# Side-chain changes in a minibinder against a PEBP family protein

The target was a PEBP family protein with this sequence: MTRLNSLSPWLAAVALVLCAQGAVQAEERFTLSIPGVSDDRLFTAAAASDANTCGGKNISPALSWNAGPPGTLSYAIVMLDPDGQRGQGVDHWIHYGIKASTRQIPAGAGTKSSLEGMSGINSKNTHGYIGPCPPVGDSAHHYLIQLFALDLPPEALPADLTRAQLMEKIKGHVLRNSSVVRRYHR

The starting minibinder had this sequence: MTDEEIEKKVKEVAKEFLETDEPVRMKIGNVIFLLVQNSKGKLSVIAILRTEDGKIIKDKEYPIK

Structure prediction before any mutation:
Amino acid sequence: MTRLNSLSPWLAAVALVLCAQGAVQAEERFTLSIPGVSDDRLFTAAAASDANTCGGKNISPALSWNAGPPGTLSYAIVMLDPDGQRGQGVDHWIHYGIKASTRQIPAGAGTKSSLEGMSGINSKNTHGYIGPCPPVGDSAHHYLIQLFALDLPPEALPADLTRAQLMEKIKGHVLRNSSVVRRYHR
Amino acid sequence: MTDEEIEKKVKEVAKEFLETDEPVRMKIGNVIFLLVQNSKGKLSVIAILRTEDGKIIKDKEYPIK
Repeated sequence: MTRLNSLSPWLAAVALVLCAQGAVQAEERFTLSIPGVSDDRLFTAAAASDANTCGGKNISPALSWNAGPPGTLSYAIVMLDPDGQRGQGVDHWIHYGIKASTRQIPAGAGTKSSLEGMSGINSKNTHGYIGPCPPVGDSAHHYLIQLFALDLPPEALPADLTRAQLMEKIKGHVLRNSSVVRRYHR
Repeated sequence: MTDEEIEKKVKEVAKEFLETDEPVRMKIGNVIFLLVQNSKGKLSVIAILRTEDGKIIKDKEYPIK
């Protein structure tokens, strides 16, 4: 009785190994997203600042992401308006020391300072999220939200860093980053 | 920068962004370039042209891949 079945399992095992190697090379891009928002890149009015005439509710956006690459020990979030202050930039949200197992944060978490990790100092010299409030009549400003996967443990950095200080301290420690933009105008 | 100069520069900037995994913002003259993803995970460069005193004139998004 001829045993042709032994060749078939061996060939199938080789094919599976090749498929697994191809799948490992597939587009595994570290990706930040804002869930519940369509392709429209506009911020909602709810996310805008609640200061004086800004008209918003200062509700930080929900964020979600896939796992950082191997070696990721923590994440950091930075939101800035590079168009603010006539192109000098305005820092709206700085947060870091988010543990490697975290994949999402809910809406409003940056506003309520309920996030794990460390809150940095925004351009209003406060902690947490300050929403958009661009000058009335300006073209829509671009609000860049960046997520960094870091090879630093969650506790590695001191509290109260500004964006510039954070960026200096994570230099050489960024394994991957992802960014999204939302526009806002009044 | 002219529109033609911006388009040529976008290709160089996109290459730099993809090679370095560093901050995804560059300023070159009166233009700010941002590397961004859309809701489907596809990358783009947004070029934001401003006046010398910093007012936004226009922006354009250039898909990558």

All structures, and the binding outcomes judged from them, were computed rather than measured.

## The binder's sheet and the target strand around S179

The first step, R25S/S39V, was predicted to be neutral for binding relative to the starting design, which served as the reference. R25, on the binder's first strand, had rested against target L80 and P82 while holding its positive charge near target R163. Serine removed that likely repulsion but also gave up the packing, and only grazed target L144. In a binder loop, S39V traded a hydrogen bond to target D39 for contact with target R41, and binder Q37 lost its hydrogen bond to target T31. Gains and losses may have cancelled, and neither mutation was kept.

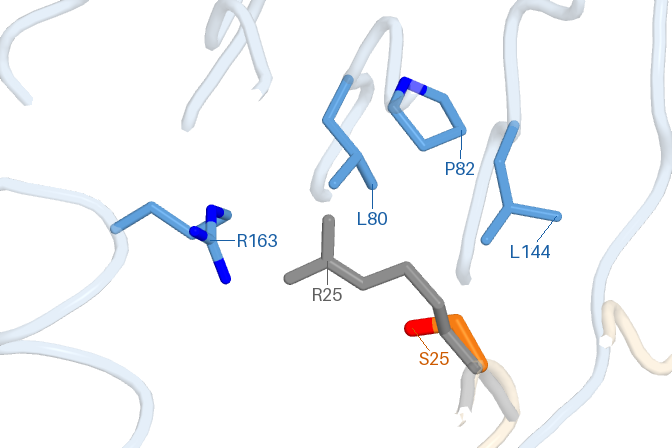
R25S is shown with the old side chain in gray, the new one in orange, and target L80, P82, L144 and R163 in blue. These views use one predicted model apiece and draw its polar contacts as dashes; the discussion ignores those that don't recur across predictions.

The Q37M/R50N variant was expected to associate with the target less readily than the reference. Q37, on the binder's second strand, had made a backbone hydrogen bond with target S179 and side-chain hydrogen bonds to target T31 and S178. Methionine preserved the backbone link and the packing against T31, but without an amide it lost the side-chain bonds. On the third strand, binder R50 had lain against target G87 and bonded to its backbone, whereas the shorter asparagine made no lasting contact. Either loss could have contributed, and the reference stayed as it was.

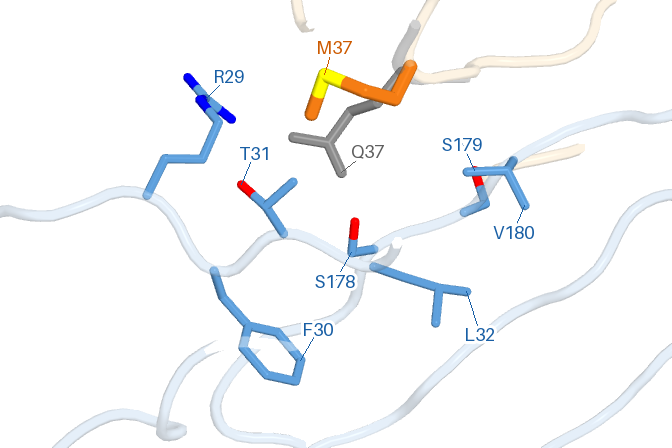
Q37M is shown among target residues including R29, T31, S178 and S179.

D21P/R50S appeared to improve predicted binding. Binder D21, in a loop, had formed a salt bridge with target R176. Proline gave this up and settled against target V174, keeping the backbone hydrogen bond to target N177. Neighboring binder E22 also gained contact with V174 and a hydrogen bond to the backbone of target G172. Proline restricts the backbone and offers a nonpolar ring, so it may have steadied the loop against this patch.

Binder S50, like the asparagine before it, had no lasting target contact. This suggested that the arginine's hold on target G87 was dispensable and that Q37M had been the costlier part of the previous step, although none of these mutations was tested alone. D21P/R50S became the reference.

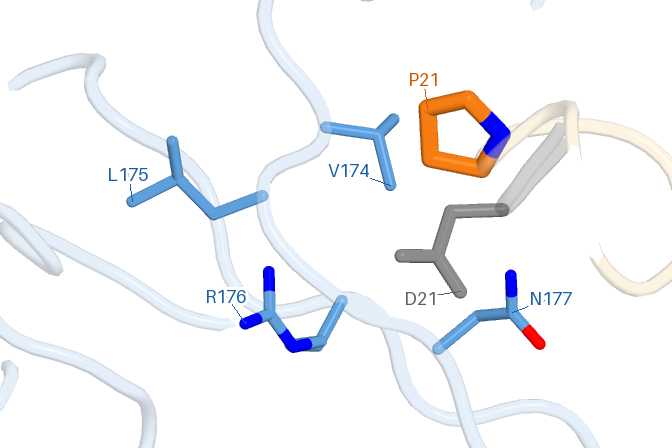
D21P is shown beside target V174, L175, R176 and N177.

Following Q37Y/I46F, the complex was predicted to be far less stable. In the reference, binder Q37 fitted against target R29 and T31 with its hydrogen bonds intact, while binder I46, on the third strand, lightly touched target H142, V181 and R183. The variant could not be placed reliably on the target, so there were no new contacts to interpret. Aromatic rings may have been too bulky here, and tyrosine would be unlikely to reproduce glutamine's bonding geometry. Both mutations were dropped.

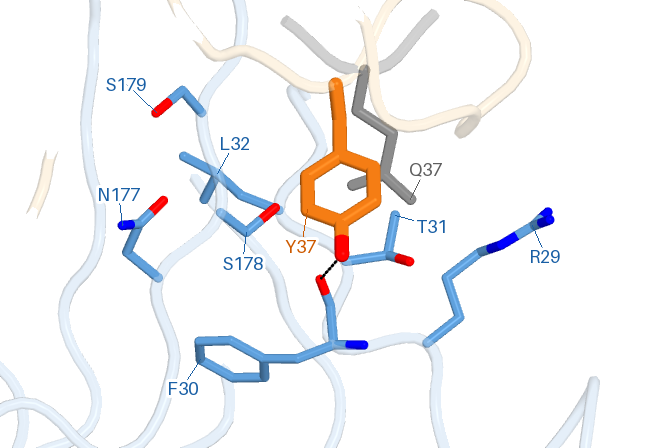
Q37Y is shown with target residues including R29, T31, N177, S178 and S179.

## The binder's loops, third strand and C terminus

The computed effect of T20S on binding was neutral. Neither threonine nor serine at this binder loop position made a persistent contact with the target, so removing a methyl group plausibly changed little. The reference retained T20.

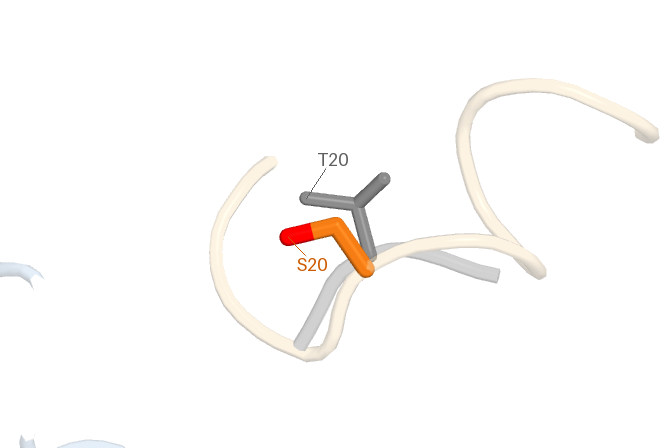
T20S is shown with no target residue close enough to be drawn.

The G41A/I46K variant was predicted to associate far less readily than the reference. Both positions lay on the binder's third strand, where G41 had brushed target R29 and I46 had sat at the edge of contact with target H142, V181 and R183. No dependable bound arrangement emerged for the variant. Lysine would have brought a positive charge close to nonpolar V181 and positive R183, and alanine might have crowded a spot suited to glycine. The step could not distinguish these explanations, and the pair was discarded.

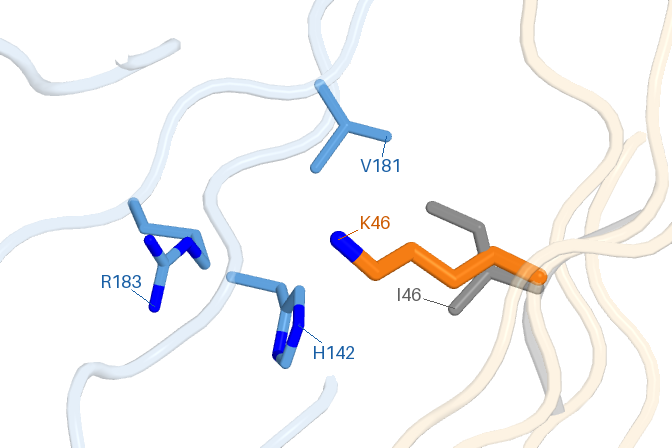
I46K is shown with target H142, V181 and R183.

K65D appeared to strengthen modelled binding. The binder's C-terminal lysine had found no steady partner, but aspartate formed a salt bridge with target R29. A further salt bridge appeared elsewhere, between binder K55 and target D138. Because this mutation was made alone, the gain could be assigned to it, most simply because a negative charge complemented the nearby arginine where a positive one could not. K65D joined D21P/R50S in the reference.

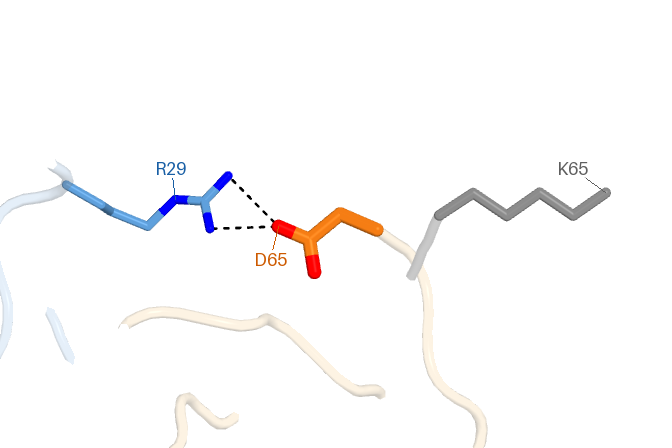
K65D is shown beside target R29.

## Around the target's P82–G87 loop and L144–Q146 strand

Following K27E, the modelled complex was less stable. K27, on the binder's first strand, had only skimmed target R86 and G87, and glutamate kept just a faint contact with G87. So small a change in contacts did not explain the result well. One possibility was that exposed backbone carbonyls in this target loop suited an amine better than a carboxylate, despite the nearby arginine. The reference kept K27.

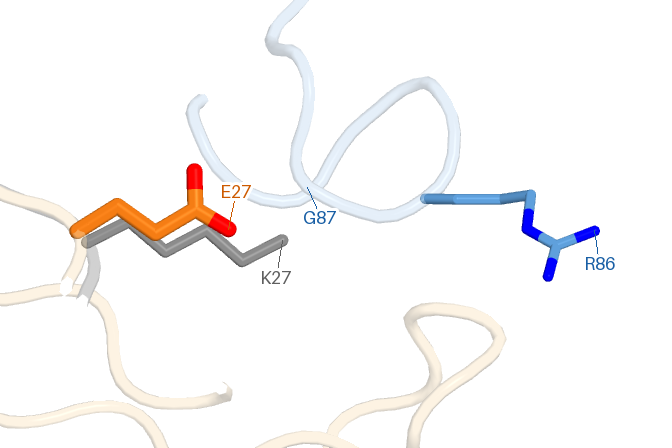
K27E is shown next to target R86 and G87.

V24I was computed to be neutral for binding. Valine in this binder loop had nestled against target L144 and Q146, whereas isoleucine made only glancing contact with target M167. The backbone hydrogen bond from binder L35 to target S179 disappeared, as did the salt bridge from binder K55 to target D138. These losses did not account for the unchanged outcome, though the position seemed to tolerate a similar branched, nonpolar side chain. The mutation was not carried forward.

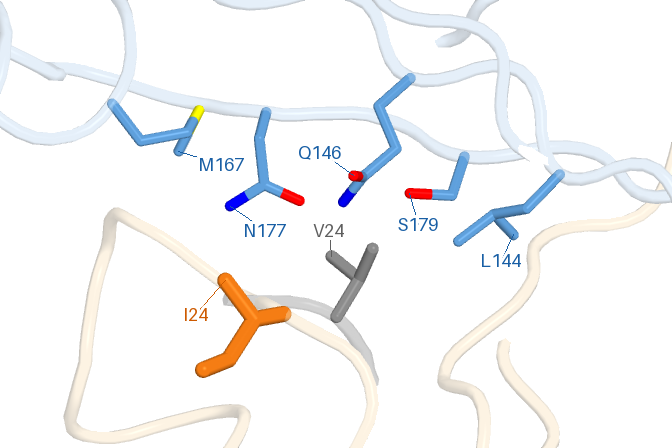
V24I is shown among target L144, Q146, M167, N177 and S179.

The G54D/I56Y variant was expected to associate much less readily than the reference. Binder I56, in the loop after the third strand, had fitted against target D83, S139 and H141. Tyrosine held on only to S139, and binder K55 again lost its salt bridge to target D138. Aspartate at binder position 54 made fuller contact with target R86 than glycine had, but this did not rescue the pair. The ring may have fitted poorly in isoleucine's place, or the loop may have needed glycine's flexibility. Neither mutation was retained.

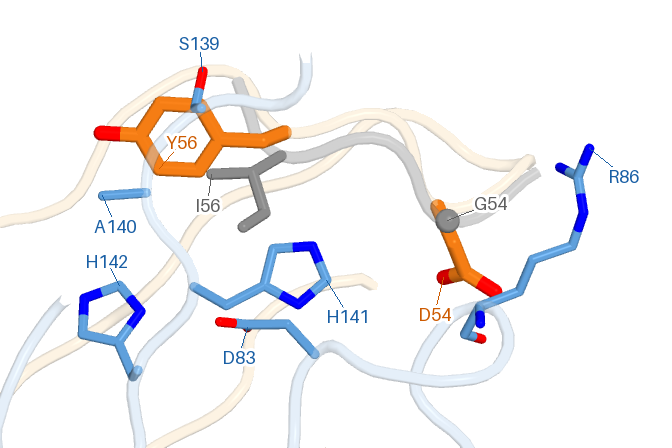
G54D/I56Y is shown with target residues including D83, R86, S139 and H141.

P23L/I32T appeared to improve predicted binding greatly. Binder P23, in a loop, had made no lasting contact, and leucine just reached target N177. On the second strand, binder I32 had leaned on target P82, which threonine only brushed. Binder V24 gained packing against N177, while hydrogen bonds from binder E22 to target G172 and from binder D53 to target R86 were lost.

These contacts did not explain so large a gain. Replacing proline may have let the loop settle more comfortably along the target, but the two mutations were never separated and neither could take the credit. Both entered the reference.

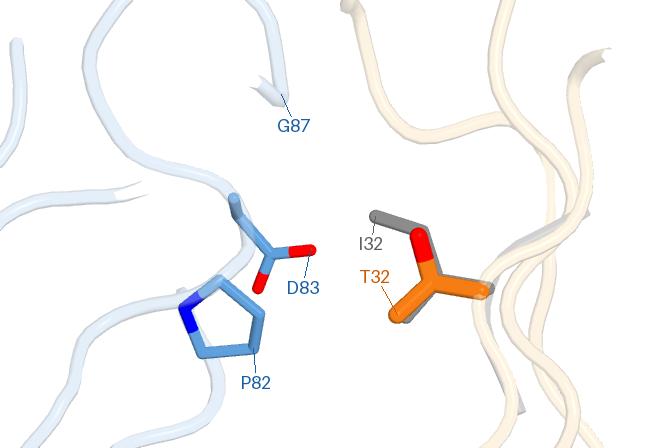
I32T is shown near target P82, D83 and G87.

Following K27Y/D53N, the complex was computed to be less stable. In the updated reference, binder K27 donated a hydrogen bond to the backbone of target G87, and tyrosine made an equivalent bond. Binder loop position 53 stayed in marginal contact with target R86. The visible losses lay elsewhere: binder V24 no longer packed against target N177, and binder L35 lost its backbone bond to target S179. Together with K27E, this hinted that lysine offered something beyond a hydrogen bond, although D53N could also have been responsible. The reference was unchanged.

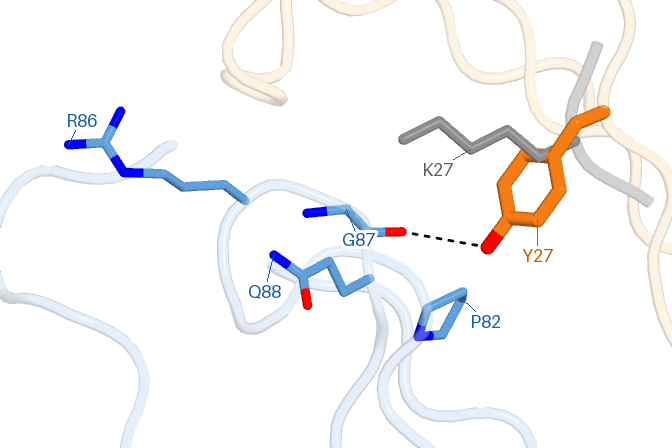
K27Y is shown with target P82, R86, G87 and Q88.

## The target's sheet face and flanking loops

The predicted effect of V36M/I46N was unfavorable for binding. Binder V36 and I46, on the second and third strands, had both rested on target V181. Methionine maintained that contact, and binder L34 joined it, but asparagine exchanged it for a hydrogen bond to target R183. Binder I56 also lost its packing against target H141. A new polar bond may have been poor compensation for nonpolar cover over V181, a reading consistent with the earlier variant carrying I46K. The pair was set aside.

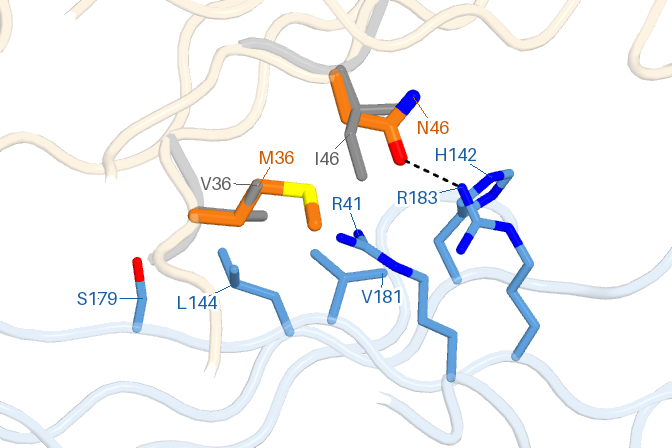
V36M/I46N is shown with target residues including H142, L144, V181 and R183.

The V24H/D65E variant was modelled as associating less readily than the reference. Binder V24 had packed against target Q146, F148 and N177. Histidine instead lay against target L144 and Q146 and hydrogen-bonded to the latter. At the binder's C terminus, glutamate preserved the salt bridge with target R29. That made histidine the likelier cause, perhaps because a polar ring suited this patch less well than valine or isoleucine, though the step did not isolate it. Neither mutation was adopted.

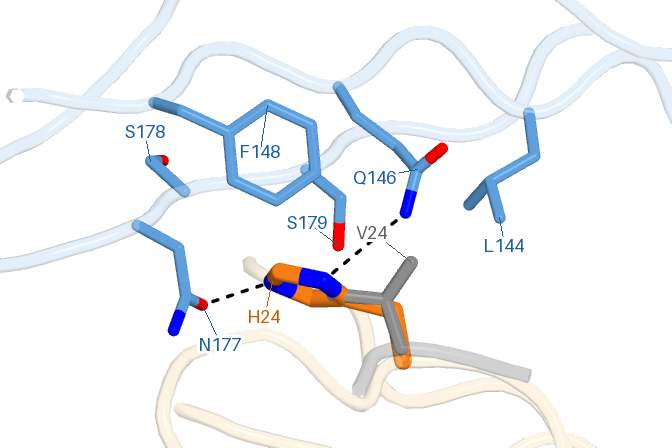
V24H is shown among target residues including L144, Q146, F148 and N177.

P21L/G54W appeared to impair predicted binding severely. Binder P21 had rested on target V174 and made a backbone hydrogen bond to target N177, while binder G54 lay just within reach of target D83, R86 and G87. The variant's position on the target was too uncertain to assign contacts. Leucine may have loosened one loop, or tryptophan may have overcrowded the other. Both variants that replaced G54 fared far worse, but each carried a second mutation. The reference kept P21 and G54.

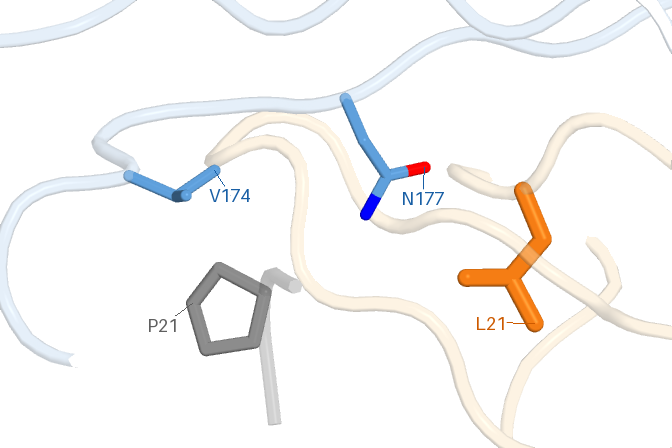
P21L is shown near target V174 and N177, with the variant laid onto the reference's pose.

## The interface as a whole

The best design carried D21P/P23L/I32T/R50S/K65D. It had a confidently modelled interface and was predicted to bind far better than the starting design.

Its sequence was: MTDEEIEKKVKEVAKEFLETPELVRMKIGNVTFLLVQNSKGKLSVIAILSTEDGKIIKDKEYPID

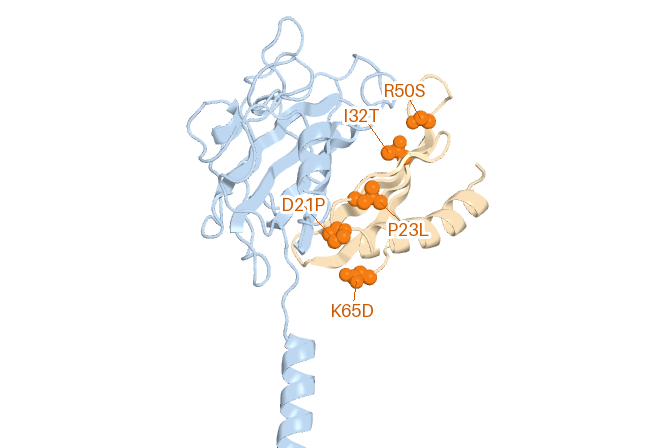
The whole final complex is shown with the target in pale blue, the binder in pale orange, and the side chains that differ from the start as orange spheres.

The predictions favored a binder whose second strand bonded to target S179 through the backbone at L35 and Q37, with the glutamine side chain also reaching target T31 and S178. Around this pairing they favored aliphatic side chains of moderate size: binder V36 and I46 on target V181, L34 on target P82 and L144, I48 on target H142, V24 by target Q146 and F148, and I56 against target D83, S139 and H141.

Toward the edges, they favored an acidic residue at binder position 65 facing target R29 and lysine at position 27 near target G87, while binder D59 retained its salt bridge with target R183. Proline at binder position 21, against target V174, was favored together with S50, and L23 together with T32, in each case only as a pair.

The predictions argued against a negative charge at binder position 27. With less certainty, since the mutations came in pairs, they also disfavored replacing binder Q37 or G54, placing aromatic, charged or polar side chains at position 46, and introducing polar rings at positions 24 or 56.